The target was an HTH LytTR-type domain-containing protein from Bacteroidota.

Target sequence: MRTHTNQMPNASKIAYPYLFEKCPPELADKPKYNVTIPTGDILFIEAQVNYSVIYQHHKPAKVFSITIKNLLPRLEAKANHFIRVHKAYIINIHYVAEYTNKFIILKSGKSIPISKRRWKEVNNALSTFGFYVKAA

Starting antibody Fv, with VH and VL each numbered sequentially: VH: EVQLQQSGPVLVKPGASVKISCKASGYNFLEYSMHWVRQSNGKSLEWIGRINPYDAKTSYKHNFKDKASLTVDKSSSTAYMELHSLTSEDSAVYYCAREQLAYWGQGTTLTVSS VL: QAVVTQESALTTSPGETVTLTCRSSTGNVADNDYFNWVQEKPDHLFTGLIAGTANRLPGVPARFSGSLIGDKAALTITGAQTEDEAIYFCALYSDLKYVFGGGTKLTVL

The predicted pose of the binder on its target:
């Protein structure tokens, strides 16, 4: 089976909506209000018990007190290229380099597992963006 | 604690093959790719290739495609690199390194000498 | 193909901030390129520091940070310590392959 690699636009060059709204200026210095992340900067999101870790393109990861289950609808309201691939992971399809029936390989070199029950949905979404599953 | 324990130093004659092992512990072996890197005396590090332990899928730097063969044994959480048709130019210290180069083995010194 | 260039040597003192840089010969940092930093201490002791250009790997002290400065990758050590004396390799990750730089020898006096 051949792998077809898609070139996706550079996320940092496109004005993307923010995952969270910018806070009012009077609250900007408070820790819980001083957070904005352009959706185009998000590589993937990892669940850690009661937190989500948002890994960013060329920026340090940020930690939020929210589950990925509750975070996913916010992402879906802002963009169509996020998908939950595993109980612990949401990915940004724009940063996929390749995938198999078990793992997604991101352009950063990180491997993300695909849960068995989500495989059909994930494969369909990636195929829509022009990717092919890579044979073992 | 993540550990990558490599097999000991090797001395072989030109033309031989050698198989270097890298035993992983402290994490789920199947969830992370394994990379192989060599360091030649007086030279920088050189990436050789990688293997995904779950499905044994490999990829190699072009000049290593016929030199190296990467495999895994899932039951022992061990990655292997076999090096073929060795010459003195292959004398180096060889390392396994887990995905994103996060954790490294202690290195395996390979000496190819007549 | 790509050649990754680093400073050959840098000297700093304990408590100072030092920045190591890494440049790819192919010009501007591509949007699909990512950089790793690896530390080599005596007796071939290698430790990953930074992956994905800016993400500290598990167990790495907070004084280490990765960033882009213009078209270069940078490793910054804020408040260098004597145990940070080591060789630091940059690795370009592009097209699913790594290319290593020649390493920077950091001396802490």

All structures and binding effects described here were predicted by computation, not measured in a lab.

## VH 31 and VL 32

The first variant put arginine in place of VH Glu31 and aspartate in place of VL Asn32. Predicted affinity rose sharply. Glu31 had only grazed the target, whereas arginine hydrogen-bonded to the side chain and backbone of target Ser111 and lay against Pro113, despite the nearby positive charge of Lys110. Asp32 turned a hydrogen bond with target Lys107 into a salt bridge. This variant became the parent.

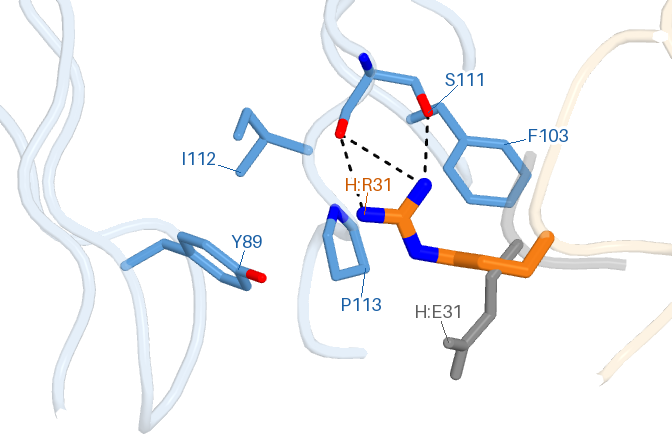
Arginine in place of VH Glu31 near target Ser111 and Pro113, with the old side chain gray, the new one orange and target residues blue. Dashes in these pictures mark polar contacts in a single prediction; only those that persist from model to model count as bonds in the text.

## VH 30 and 31

Phenylalanine in place of VH Leu30, with alanine in place of VH Arg31, was computed to be strongly unfavorable. Position 30 only brushed target Phe103 either way. Alanine, short and unable to form side-chain hydrogen bonds, gave up arginine's hold on target Ser111 and Pro113, which was probably the larger loss.

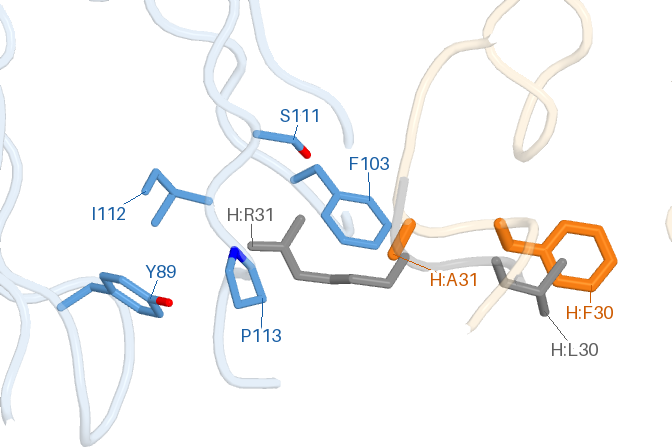
Alanine in place of VH Arg31 and phenylalanine in place of VH Leu30, near target Phe103, Ser111 and Pro113.

## VL 34 and 52

With arginine in place of VL Tyr34 and serine in place of VL Gly52, predicted affinity fell steeply. The tyrosine had nestled among target His57, His58, Lys107 and Ser108, while the glycine hardly reached His58. The variant could not be placed reliably on the target. Swapping a ring for a positive charge beside Lys107 was one plausible cause.

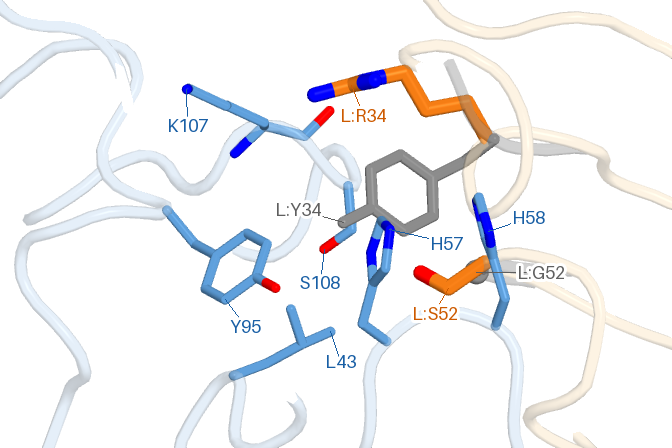
Arginine in place of VL Tyr34 and serine in place of VL Gly52, laid onto the parent's pose near target His57, His58 and Lys107.

## VH 52 and 57

Next came phenylalanine in place of VH Asn52 and arginine in place of VH Lys57. The predicted effect was positive. Neither old residue had made a stable contact in the parent. The new ring met the target's hydrophobic Phe103 and Ile105, along with Ser111, while the arginine formed a salt bridge with target Glu98 and hydrogen-bonded to the Tyr99 backbone. Both mutations were carried forward.

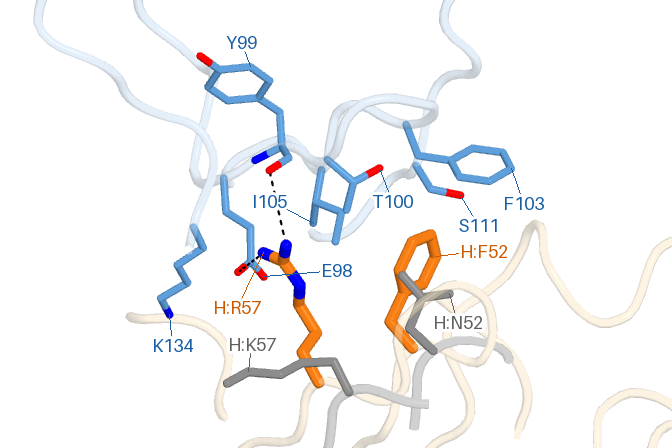
Phenylalanine in place of VH Asn52 and arginine in place of VH Lys57, near target Glu98, Phe103 and Ile105.

## VL 33 and 97

Glutamate in place of VL Asp33 and arginine in place of VL Lys97 left predicted affinity about level. Position 33 bonded to target His58 through its backbone, which either side chain allowed, and position 97 stayed out of steady contact. VL Asp32 lost its salt bridge to target Lys107 at no evident cost. The parent was retained.

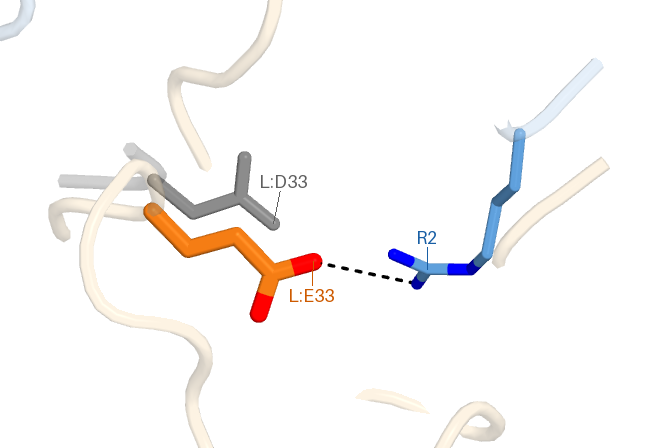
Glutamate in place of VL Asp33, shown with target Arg2.

## VL 52 and 53

Alanine in place of VL Gly52, paired with glycine in place of VL Thr53, was computed to be neutral. The alanine skimmed target His58 and Ser108, and the glycine gave up threonine's packing against His58. This part of CDR-L2 seemed to tolerate small side chains, but neither mutation was kept.

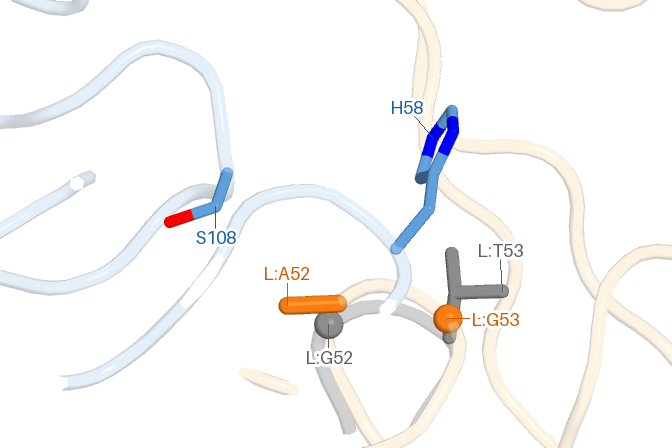
Alanine in place of VL Gly52 and glycine in place of VL Thr53, near target His58 and Ser108.

## VH 57 and VL 34

This variant had isoleucine in place of VH Arg57 and phenylalanine in place of VL Tyr34. Predicted affinity rose. Isoleucine traded the salt bridge with target Glu98 for packing against Thr100, Ala135 and Ala136, small residues that suit a nonpolar partner. Phenylalanine lost the hydrogen bond to target His57 but kept all of tyrosine's packing, suggesting that the ring mattered more than the hydroxyl. The pair, whose effects could not be separated, made the new parent.

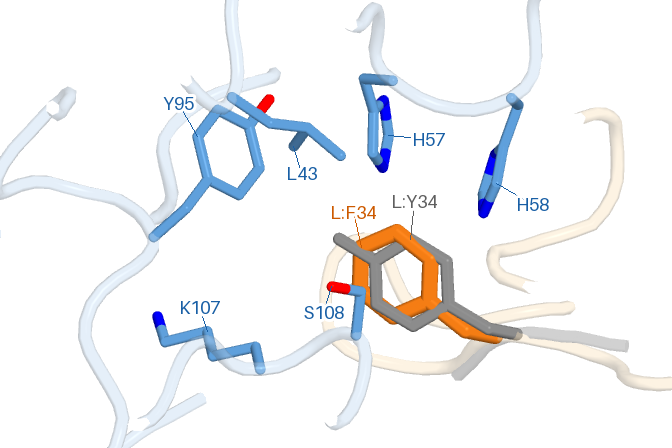
Phenylalanine in place of VL Tyr34, among target Leu43, His57, His58, Lys107 and Ser108.

## VH 52 and 99

For glutamine in place of VH Phe52 and lysine in place of VH Glu99, the predicted effect was strongly negative. Phe52 had rested on target Ile105, and Glu99, in CDR-H3, had hydrogen-bonded to Ser111 while lying against Lys110. No dependable pose emerged. A positive charge facing Lys110 may have been repelled, though the lost hydrophobic ring could also have mattered.

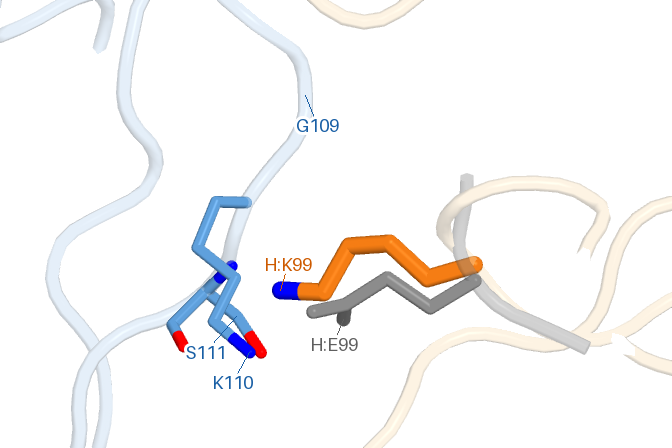
Lysine in place of VH Glu99, laid onto the parent's pose near target Gly109, Lys110 and Ser111.

## VH 99 and VL 31

Serine in place of VH Glu99 was combined with tyrosine in place of VL Asp31, and predicted affinity fell a long way. Serine only just reached target Gly109, giving up glutamate's contacts with Lys110 and Ser111. Tyrosine packed against target Asn10, Ala11 and Tyr95 but lost aspartate's hydrogen bonds to Asn10 and Ser12. The new packing apparently could not replace the polar contacts.

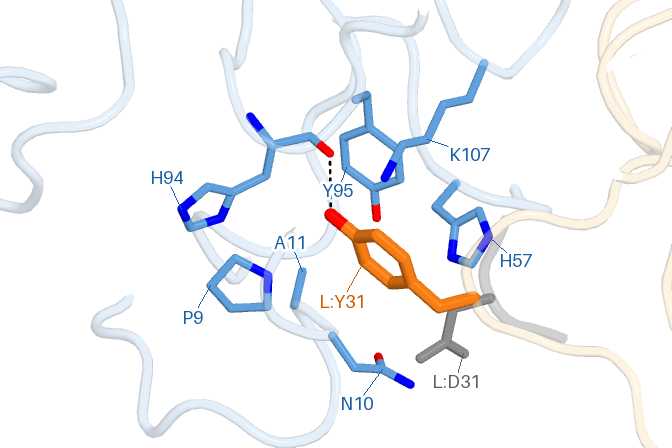
Tyrosine in place of VL Asp31, near target Asn10, Ala11, His57 and Tyr95.

## VH 54 and VL 93

Predicted affinity hardly moved with phenylalanine in place of VH Tyr54 and methionine in place of VL Tyr93. The ring at 54 still lay against target Lys102 and Phe103. Methionine kept contact with target Ser108 but not Lys107 or Gly109, a loss perhaps offset as VL Leu96 picked up target Ile105 and Lys107. The parent stood.

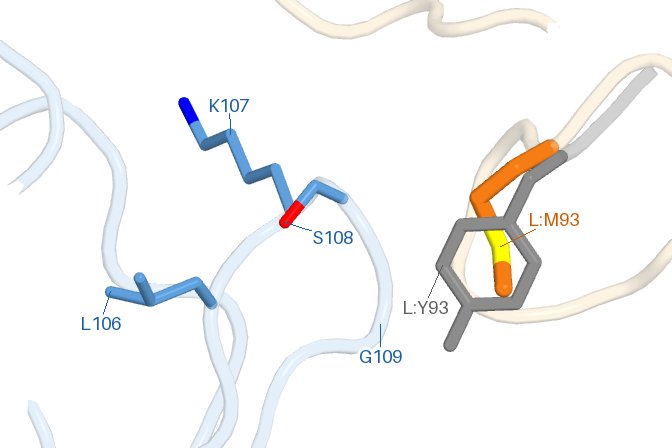
Methionine in place of VL Tyr93, near target Lys107, Ser108 and Gly109.

## VL 32 and 55

Threonine in place of VL Asp32 and phenylalanine in place of VL Asn55 had no clear predicted effect. Threonine dropped the salt bridge to target Lys107. Phenylalanine exchanged a hydrogen bond to the target's Ala61 backbone for packing against Leu43, while still touching Tyr55. The changes may have cancelled or each been minor, and neither was adopted.

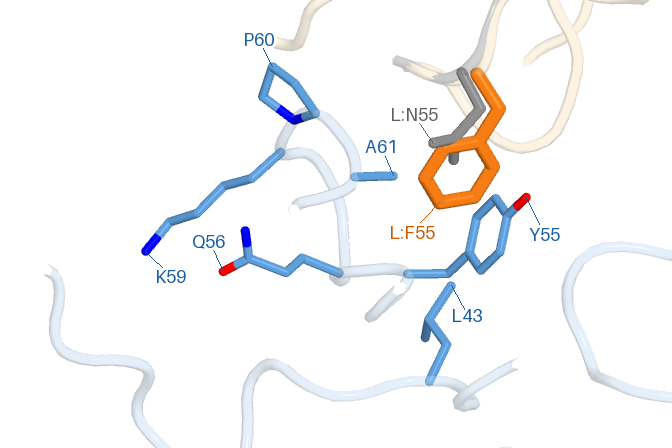
Phenylalanine in place of VL Asn55, near target Leu43, Tyr55 and Ala61.

## VH 31 and 57

Methionine in place of VH Arg31, together with lysine in place of VH Ile57, was computed to be highly unfavorable. Methionine packed against target Phe103 and Pro113 and bonded to Ser111 through its backbone, but could not supply arginine's side-chain hydrogen bonds. Lysine gained a salt bridge with target Glu98, yet lost isoleucine's packing and sat near the like-charged Lys134. Either mutation could have contributed.

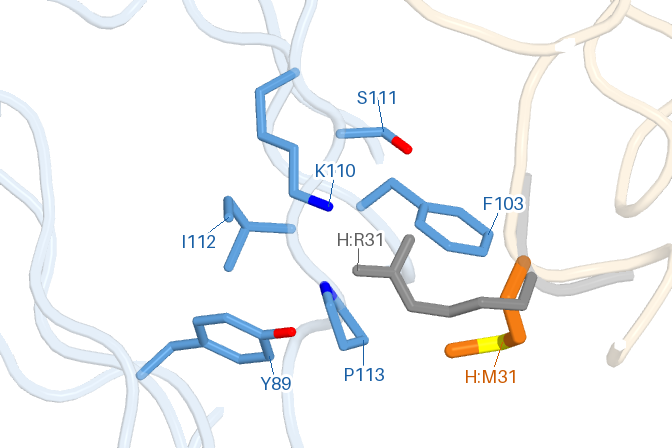
Methionine in place of VH Arg31, near target Phe103, Ser111 and Pro113.

## VH 54 and VL 52

With aspartate in place of VH Tyr54 and lysine in place of VL Gly52, the predicted effect was large and negative. Aspartate formed a salt bridge with target Lys102 but lost the ring's contact with Phe103. Lysine reached target Phe44, Tyr55 and Ser108, while VL Phe34 lost touch with target His58. The missing ring, or a long charged side chain crowding a spot that had held glycine, may have been responsible.

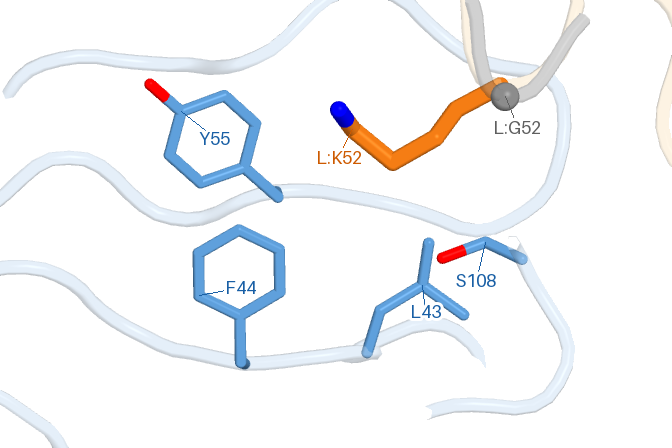
Lysine in place of VL Gly52, near target Phe44, Tyr55 and Ser108.

## VH 52 and VL 32

Leucine in place of VH Phe52 and asparagine in place of VL Asp32 were computed to be roughly neutral, and the parent stayed. Leucine preserved the hydrophobic contact with target Ile105, and asparagine met Lys107 with a hydrogen bond instead of a salt bridge. That tolerance suggested Arg31 had provided most of the first variant's predicted gain.

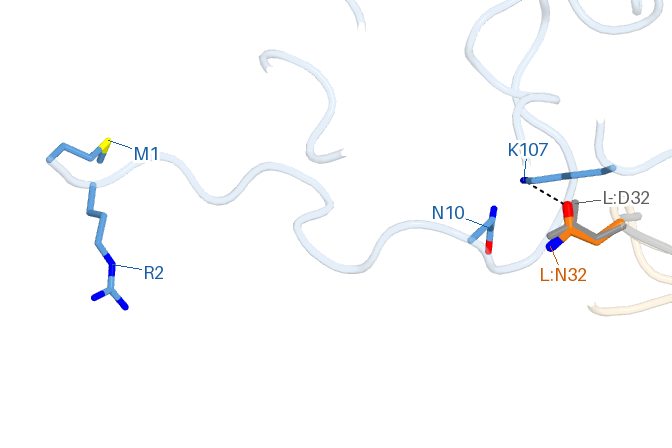
Asparagine in place of VL Asp32, near target Asn10 and Lys107.

## VH 99 and VL 34

Another variant carried asparagine in place of VH Glu99 and threonine in place of VL Phe34. Predicted affinity fell sharply. The mutations removed both the acid that had bonded to target Ser111 and the ring that had sat among Leu43, His57, His58, Lys107 and Ser108. The modelled pose was too uncertain to show what the shorter replacements did.

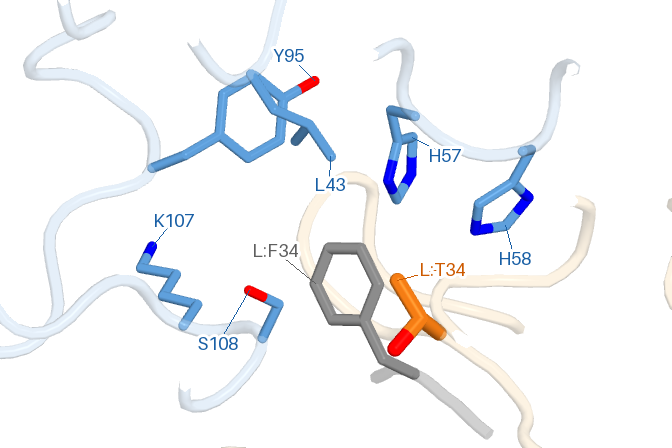
Threonine in place of VL Phe34, shown with target Leu43, His57, His58 and Lys107.

## VL 32 and 33

Asparagine in place of VL Asp32, this time with glutamate in place of VL Asp33, left predicted affinity essentially unchanged. Asparagine made no lasting contact with target Lys107, again suggesting that the salt bridge was dispensable. Glutamate kept the backbone hydrogen bond to target His58. Neither mutation was carried forward.

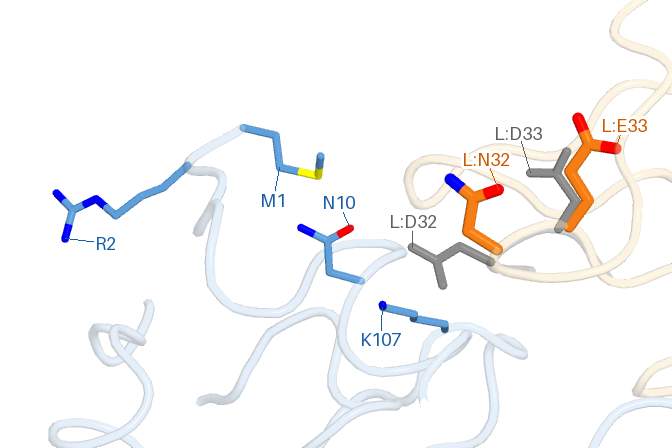
Asparagine in place of VL Asp32 and glutamate in place of VL Asp33, near target Asn10 and Lys107.

## What the predictions favored

The best design was the parent made by the seventh variant. It differed from the start by VH Arg31, Phe52 and Ile57 and VL Asp32 and Phe34, and had a confidently modelled interface and much higher predicted affinity.

Final sequence: VH: EVQLQQSGPVLVKPGASVKISCKASGYNFLRYSMHWVRQSNGKSLEWIGRIFPYDAITSYKHNFKDKASLTVDKSSSTAYMELHSLTSEDSAVYYCAREQLAYWGQGTTLTVSS VL: QAVVTQESALTTSPGETVTLTCRSSTGNVADDDFFNWVQEKPDHLFTGLIAGTANRLPGVPARFSGSLIGDKAALTITGAQTEDEAIYFCALYSDLKYVFGGGTKLTVL

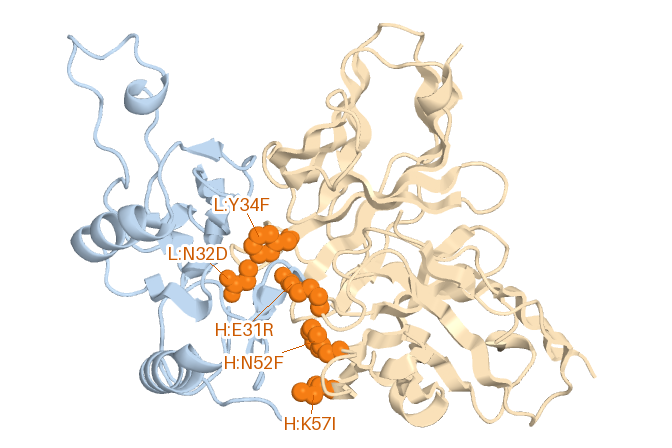
The whole final complex, with the target pale blue, the binder pale orange and side chains that differ from the start as orange spheres.

Because mutations came in pairs, preferences at single positions remained inferences. The predictions favored long polar side chains at target Ser111, namely VH Arg31 and Glu99, and every variant that replaced either fared far worse. They also favored a ring at VL 34 beside target His57 and His58, a ring at VH 54 against target Phe103, phenylalanine or leucine at VH 52 against target Ile105, and isoleucine at VH 57 against target Thr100, Ala135 and Ala136.

VL 32, 33, 53, 55, 93 and 97 tolerated the mutations tried, while VL 31 was safest left as aspartate and VL 52 as glycine or alanine. The predictions argued against positive charges at VH 99, VL 34 or VL 52, and against giving up nonpolar packing at VH 54 or 57 to gain a salt bridge.